The target was the bacterial UPF0352 protein Spea_1764.

Target sequence: MAIQSKYSNAQVESIIAELLAVLEKHQSPTDLSLMALGNCVTHLLQKKVPAEAREVVAEQFAKALSRSVKS

Starting nanobody, numbered sequentially along the chain: QLQLVESGGGLVQPGGSLRLSCEASGSISIIDDMAWYRQAPGKQRELVAWILSIGFTYYADSVKGRFTISRDNAKNTVYLQMNSLRPEDTAIYYCAAGTVSKRGDLTHWGKGTPVTVSS

Predicted starting complex, target first:
Amino acid sequence: MAIQSKYSNAQVESIIAELLAVLEKHQSPTDLSLMALGNCVTHLLQKKVPAEAREVVAEQFAKALSRSVKS
Amino acid sequence: QLQLVESGGGLVQPGGSLRLSCEASGSISIIDDMAWYRQAPGKQRELVAWILSIGFTYYADSVKGRFTISRDNAKNTVYLQMNSLRPEDTAIYYCAAGTVSKRGDLTHWGKGTPVTVSS
């Protein structure tokens, strides 16, 4: 994600590497991987974001993703 | 222990502006999201604005376009810029921070800063 962050690139990349390794371990095809990762995002928003803000925050996440994939 | 201290409230005329600040201290590394809530006398506390450290935001419909939440992670401070203030904005404004904890449900609150908008 191309979002400004208080976290170092190394910290973020370490988490990403572990997540991708899980998908590889399961030999997960792209459609299953996107389903699983999308449900993880949904779970985090439902658990951590106030109900009033969830839809707006989900839209902001989607826009950030769309921008990230263009480069 | 995480502590939140609000400042910047006061008495202002309709159409005026105020900038609220909330400085976090103590266990600040566990802060996840931050928010401003408000509570008018006899009413339930309502979410006014919310921000995640990576810039995702939310505003209540009643303040959209007039209020701006921002966050300075280097200063551990969240701000609420309140423009075009109206009498119905009169309330005690509370800073809130969500934390990353094993229980995942703890919200820390400041003591509140009163805002009065009167003609």
């Amino acid at each position: 994600m191309a979002i400004q962050s208080k976290y170092s690139n190394a910290q973020v990349e370490s988490i990403i590497a572990e997540l991708l390794a899980v998908l590889e371990k399961h030999q997960s095809p792209t459609d299953l991987s996107l389903m699983a990762l999308g449900n993880c995002v949904t779970h985090l928003l439902q658990k951590k974001v106030p109900a009033e803000a969830r839809e707006v925050v989900a839209e902001q996440f989607a826009k950030a993703l769309s921008r990230s994939v263009k480069s | 222990q995480l502590q939140l201290v609000e400042s910047g409230g006061g008495l202002v005329q309709p159409g005026g502006s105020l900038r609220l600040s909330c400085e976090a201290s103590g266990s600040i590394s566990i802060i996840d999201d931050m928010a401003w809530y408000r509570q008018a006398p006899g009413k339930q506390r309502e979410l006014v604005a919310w921000i995640l450290s990576i810039g995702f935001t939310y505003y209540a419909d009643s303040v959209k376009g007039r209020f701006t939440i921002s966050r300075d992670n280097a200063k551990n401070t969240v701000y609420l810029q309140m423009n075009s203030l109206r009498p119905e904005d009169t309330a005690i404004y509370y800073c809130a921070a969500g934390t990353v904890s094993k229980r995942g449900d703890l919200t820390h609150w400041g003591k509140g800063t009163p805002v009065t908008v009167s003609s």

All structures and binding changes described here were predicted by a model, not measured.

## Design 1: Three changes in CDR2

Gly55Ala, Phe56Leu and Tyr58Phe together were predicted to destabilize the complex, so the starting nanobody remained the parent, the best design so far. Its Phe56 had rested against target Val57, Gln60 and Phe61, which the smaller leucine only grazed. Ala55 and Phe58 kept their predecessors' contacts, making position 56 the likeliest cause. New contacts from binder Asp32 and Asp33 to target Lys48, including a salt bridge from Asp33, did not compensate.

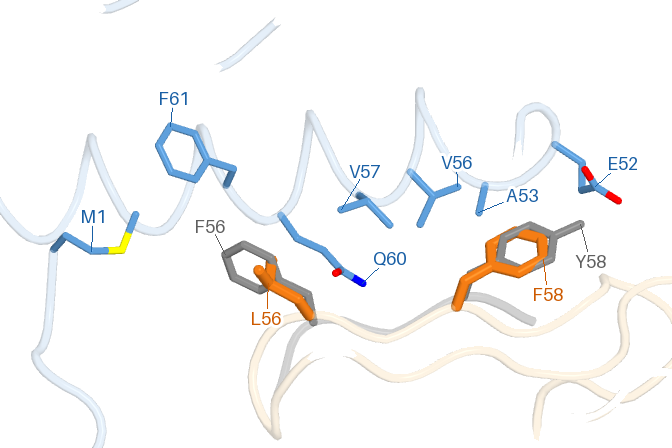
Tyr58Phe and Phe56Leu near target Glu52, Ala53, Val56, Val57, Gln60 and Phe61, with old side chains gray, new ones orange and target residues blue. Dashes in these pictures mark polar contacts in a single prediction; the discussion ignores those that don't recur across predictions.

## Design 2: An acid at position 107

Thr107Asp, in CDR3, was predicted to leave the stability of the complex about the same, and it was not kept. Neither residue made a lasting contact with the target, so the added charge probably had little to act on.

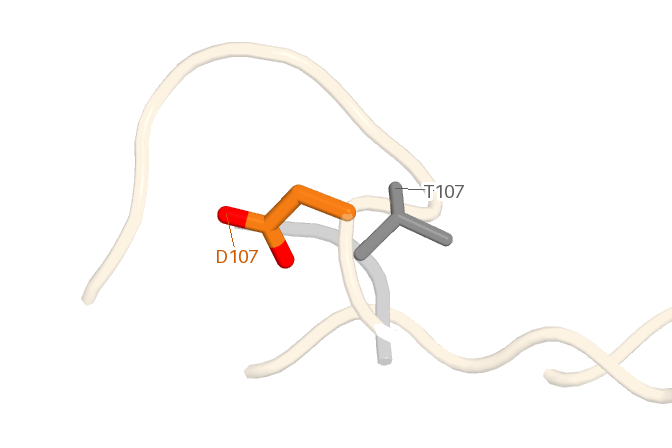
Thr107Asp, with no target residue near enough to be drawn.

## Design 3: Glycine at position 58

Tyr58Gly was predicted to destabilize the complex severely. In the parent, this CDR2 tyrosine lay against Glu52, Ala53 and Val56 on a target helix; with glycine, the model could not place the binder reliably. Glycine removes the whole side chain and loosens the backbone, and either could have contributed.

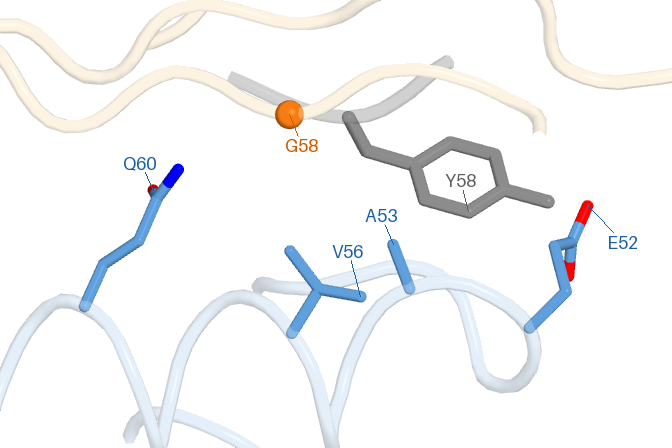
Tyr58Gly beside target Glu52, Ala53, Val56 and Gln60.

## Design 4: Glutamine at position 58

For Tyr58Gln, the prediction was again a much less stable complex, with no dependable binding arrangement. Glutamine is fairly long and can form hydrogen bonds, but a flexible, polar side chain was apparently a poor replacement for a broad ring over target Ala53 and Val56.

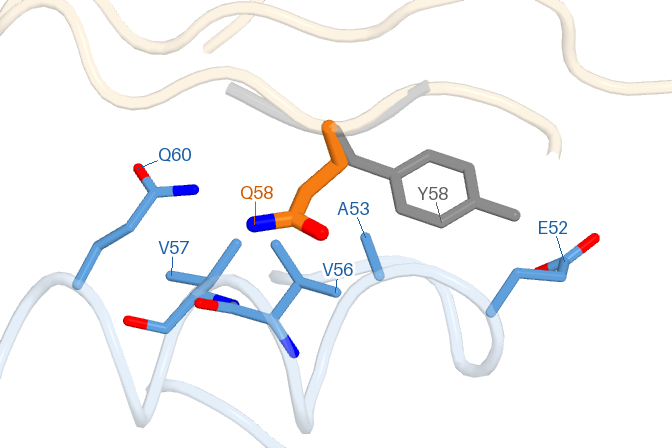
Tyr58Gln laid onto the parent's pose, near target Glu52, Ala53 and Val56.

## Design 5: Neighbors in CDR2

Phe56Leu paired with Thr57Ile was predicted to destabilize the complex. Binder position 57 kept its hydrogen bond to target Gln60, as a bond made through the backbone can. Leu56 still sat against target Val57 and Gln60 but lost Phe61. The missing contact between aromatic residues is a plausible cause, although isoleucine may have had its own cost.

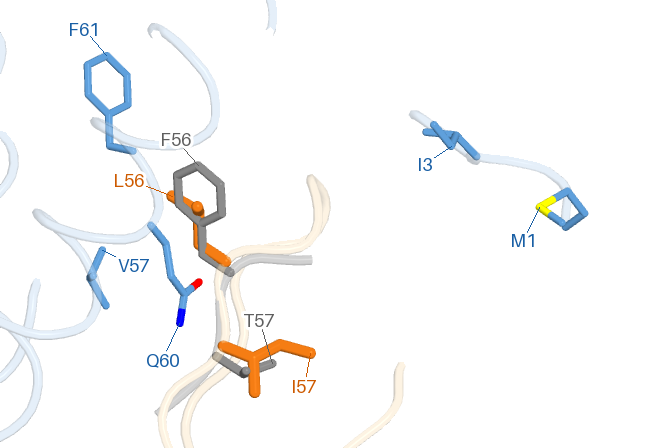
Phe56Leu and Thr57Ile beside target Val57, Gln60 and Phe61.

## Design 6: Positions 50, 55 and 57

The CDR2 substitutions Trp50Gly, Gly55Asn and Thr57Tyr were predicted to destabilize the complex greatly. The parent's Trp50 covered a hydrophobic patch formed by target Val49, Pro50 and Val57, while its Gly55 brushed target Gln60 and its Thr57 bonded to that residue. Removing the large indole ring probably hurt, but the variant's placement was too uncertain to separate the three effects.

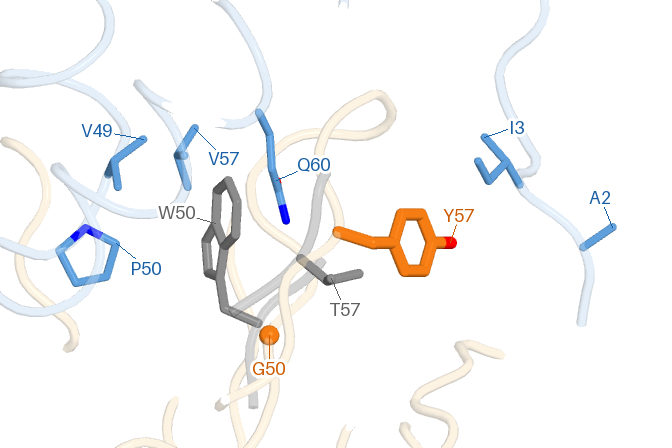
Thr57Tyr and Trp50Gly with target Val49, Pro50, Val57 and Gln60.

## Design 7: Moving a tryptophan

Asp33Trp in CDR1, with Trp50Ile and Ile54Thr in CDR2, was predicted to destabilize the complex. In the parent, Asp33 only skimmed target Lys48 and Ile54 had no consistent partner. The variant gave no trustworthy pose. Isoleucine at position 50, though hydrophobic, may have been too small for the patch that tryptophan covered.

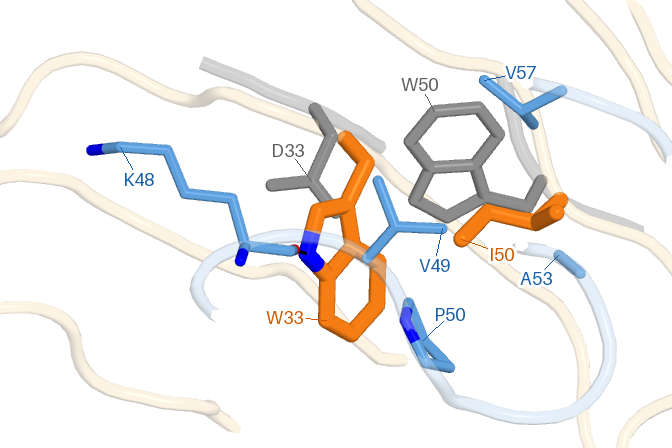
Trp50Ile and Asp33Trp near target Lys48, Val49, Pro50 and Val57.

## Design 8: A ring at position 53

Ser53Phe alone was predicted to destabilize the complex sharply. The small CDR2 serine had been in light contact with Lys6 and Tyr7 of the target, and the model found no convincing fit once it was replaced. There may have been no room for a phenyl ring: a light contact need not mean free space.

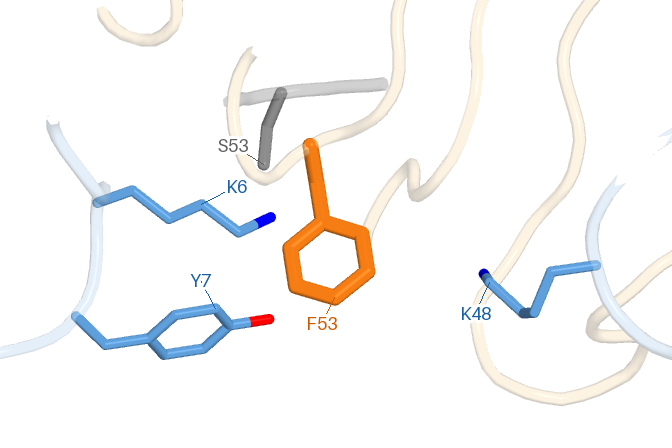
Ser53Phe beside target Lys6, Tyr7 and Lys48.

## Design 9: Isoleucine at position 58

Tyr58Ile was predicted to destabilize the complex by a wide margin, leaving the binder's position unresolved. Hydrophobicity alone thus seemed insufficient against target Glu52, Ala53 and Val56. A short, branched side chain lacks both the reach and the flat face of tyrosine.

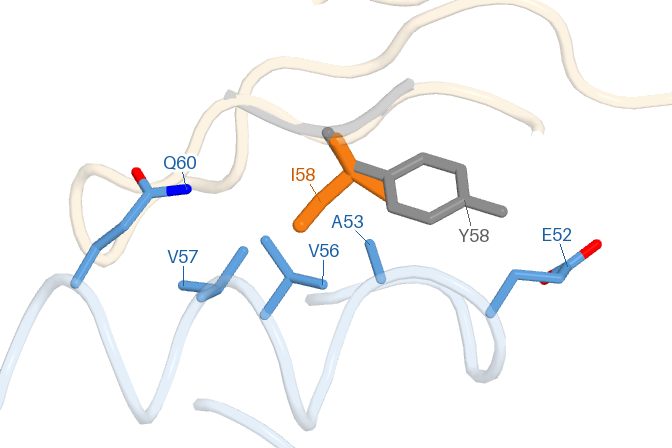
Tyr58Ile laid onto the parent's pose, by target Glu52, Ala53 and Val56.

## Design 10: Polar residues in CDR2

Combining Gly55Asn, Phe56Ser and Tyr58Lys was predicted to strongly destabilize the complex. Two rings that had lain along the target's helical surface, from Glu52 to Phe61, gave way to a small polar residue and a charged one. No reliable arrangement emerged, plausibly because so much nonpolar surface was gone.

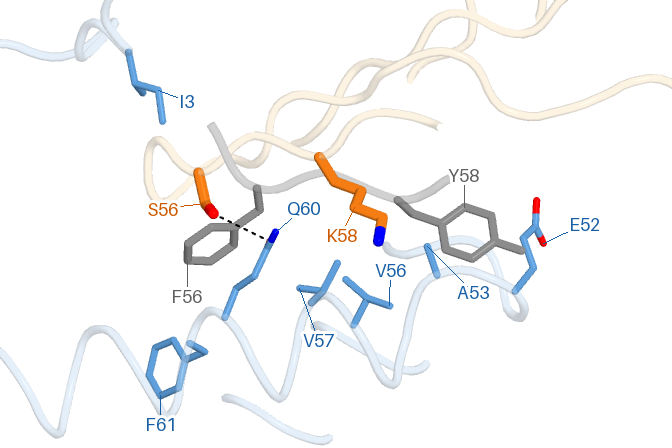
Phe56Ser and Tyr58Lys with target Glu52, Ala53, Val56, Val57, Gln60 and Phe61.

## Design 11: Glycine at position 102

Lys102Gly, in CDR3, was predicted to stabilize the complex, and this design became the parent. The lysine had made no persistent contact, whereas glycine came into light contact with target Lys48. Removing a positive charge may have eased the approach to that target lysine, or glycine's flexibility may have let the loop settle closer.

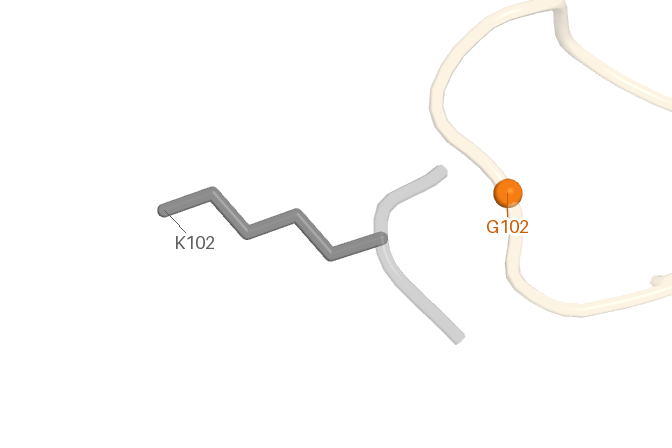
Lys102Gly, with the old binder laid onto the new pose and no target residue close enough to be drawn.

## Design 12: Positions 56 and 104

Phe56Leu with Gly104Tyr was predicted to destabilize the complex relative to the new parent. Leu56 lost target Phe61 and only brushed Val57 and Gln60. In CDR3, Gly104 had grazed target Lys47 and Lys48, but the much larger tyrosine found no regular partner. Both sites lost contact, so either could have been responsible.

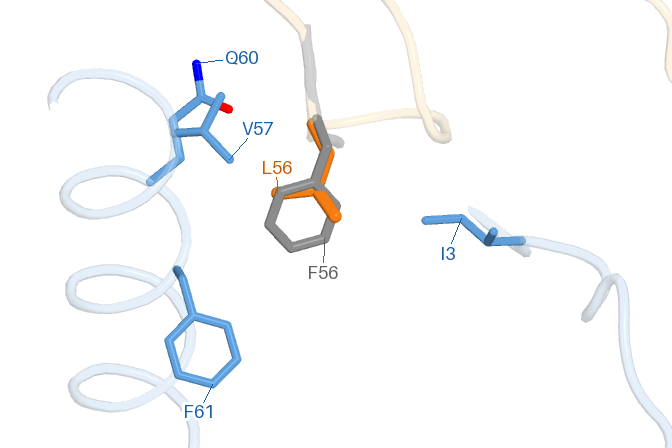
Phe56Leu near target Ile3, Val57, Gln60 and Phe61.

## Design 13: Positions 58 and 105

Tyr58His and Asp105Gly together were predicted to destabilize the complex severely. The parent's Asp105, in CDR3, shared a backbone-to-backbone hydrogen bond with target Lys47, but the variant could not be placed well enough to follow that bond. Histidine's smaller, more polar ring may have covered target Ala53 and Val56 poorly, and another glycine may have left CDR3 too mobile.

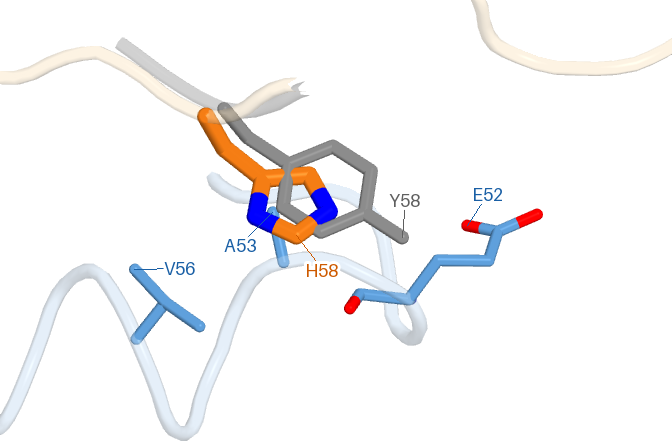
Tyr58His beside target Glu52, Ala53 and Val56.

## Design 14: Changes in CDR1 and CDR3

Ile28Thr, Arg103Ser and Asp105Pro were predicted to stabilize the complex, and all three joined Lys102Gly in the parent. Binder positions 28 and 103 had no sustained contact before or after. Pro105 traded the backbone bond to target Lys47 for a snug fit against Lys48, Val49 and Pro50, and binder Leu106 also came to rest on target Pro50.

Proline offers a nonpolar ring and a restrained backbone, both plausible advantages against this target loop. It was not tested alone, however, and removing the arginine's positive charge may also have helped.

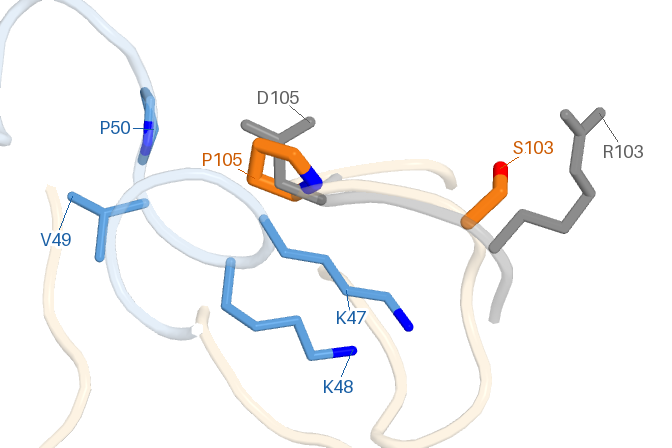
Asp105Pro and Arg103Ser with target Lys47, Lys48, Val49 and Pro50.

## Design 15: Positions 32, 54 and 100

Asp32Tyr, Ile54Val and Val100Trp, one in each CDR, were predicted to destabilize the complex greatly. In this parent, Asp32 formed a salt bridge with target Lys48; tyrosine still lay against the lysine but could not pair with its charge. Binder position 54 shifted from target Ile3 to Met1, while position 100 kept its backbone hydrogen bond to target Lys48. The lost salt bridge is a reasonable suspect, though the added bulk could also have mattered.

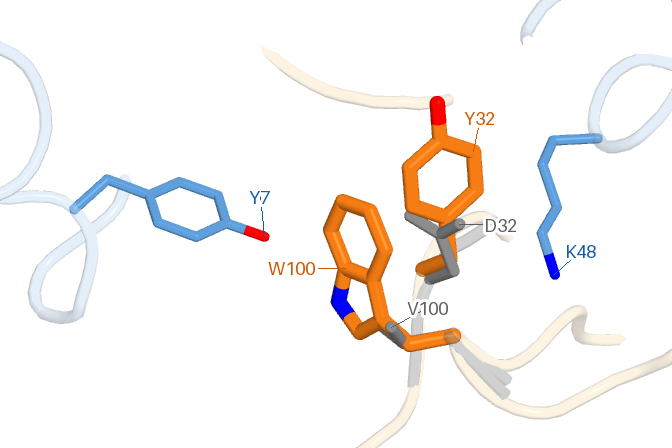
Val100Trp and Asp32Tyr near target Tyr7 and Lys48.

## Design 16: Positions 50 and 58

With Trp50Lys and Tyr58Phe, a large destabilization was predicted, and the model did not settle on a binding mode. Phe58 had preserved tyrosine's contacts in design 1, so suspicion falls more on Lys50, which would bring a charge to the hydrophobic patch of target Val49, Pro50 and Val57. A cost from losing the tyrosine hydroxyl could not be excluded.

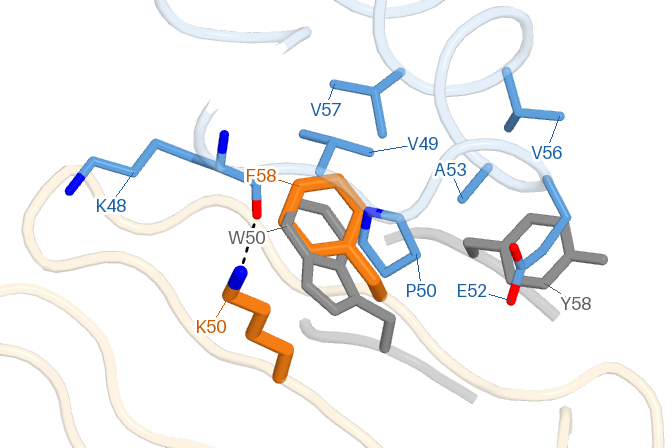
Tyr58Phe and Trp50Lys with target Val49, Pro50, Glu52, Ala53, Val56 and Val57.

## Design 17: Two smaller side chains

Asp33Ser in CDR1 and Leu106Val in CDR3 were predicted to stabilize the complex, and both were carried forward. Asp33 had lightly touched target Lys48 and Pro50, while serine reached only Lys48. Val106 gave up leucine's contact with target Pro50. These contacts do not explain the gain.

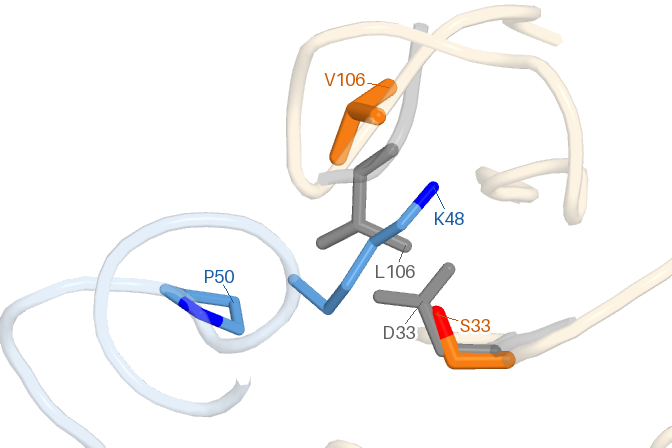
Asp33Ser and Leu106Val near target Lys48 and Pro50.

## Design 18: Aspartate at position 58

Tyr58Asp was predicted to destabilize the complex sharply, so the parent kept its tyrosine. Aspartate still met target Ala53 and Val56 but lost Glu52. A short, negatively charged side chain was probably a poor match for a nonpolar surface bordered by another acid.

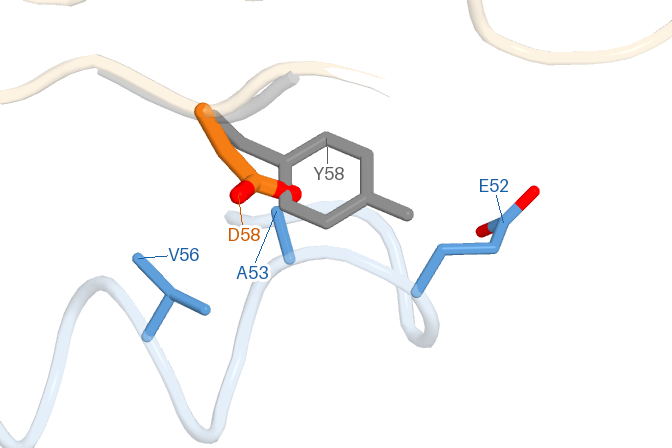
Tyr58Asp beside target Glu52, Ala53 and Val56.

## What this target wants from a binder

The best design was design 17, which carried Ile28Thr, Asp33Ser, Lys102Gly, Arg103Ser, Asp105Pro and Leu106Val. Its complex was predicted to be far more stable than the starting one, though confidence in the modelled interface was only moderate.

Final sequence: QLQLVESGGGLVQPGGSLRLSCEASGSTSIIDSMAWYRQAPGKQRELVAWILSIGFTYYADSVKGRFTISRDNAKNTVYLQMNSLRPEDTAIYYCAAGTVSGSGPVTHWGKGTPVTVSS

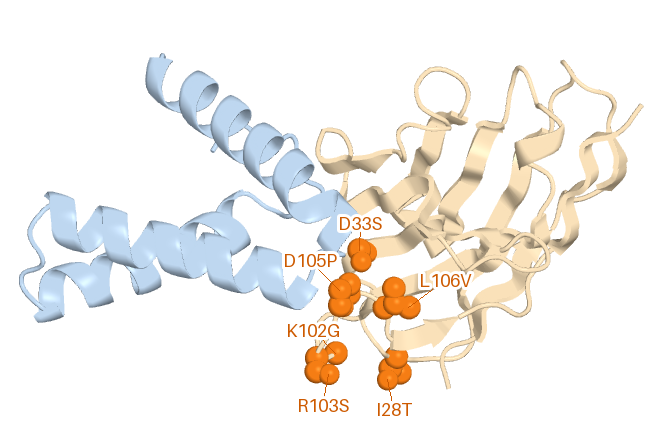
The whole final complex, with the target pale blue, the binder pale orange and side chains that differ from the start as orange spheres.

The predictions favored keeping three aromatic residues in CDR2: Trp50 against target Val49, Pro50 and Val57; Phe56 against target Gln60 and Phe61; and Tyr58 against target Glu52, Ala53 and Val56. The evidence was firmest for Tyr58, where every single substitution tried was very costly, whereas Trp50 and Phe56 were changed only in combinations. Around this core, framework Leu47 lay on target Pro50 and Glu52, and binder Thr57 made a backbone hydrogen bond to target Gln60.

In CDR3, the predictions favored compact, uncharged residues around target Lys48. Binder Thr99, Val100 and Gly102 all ended up making backbone hydrogen bonds to that lysine, while Pro105 fitted against target Lys48, Val49 and Pro50. Of the retained substitutions, only Lys102Gly was tested alone.

The predictions argued against shrinking the CDR2 aromatics, replacing them with charged residues or putting a bulky ring at binder position 53. Designs that added large aromatics at binder positions 32, 33, 57, 100 or 104 also fared worse, though always alongside other changes.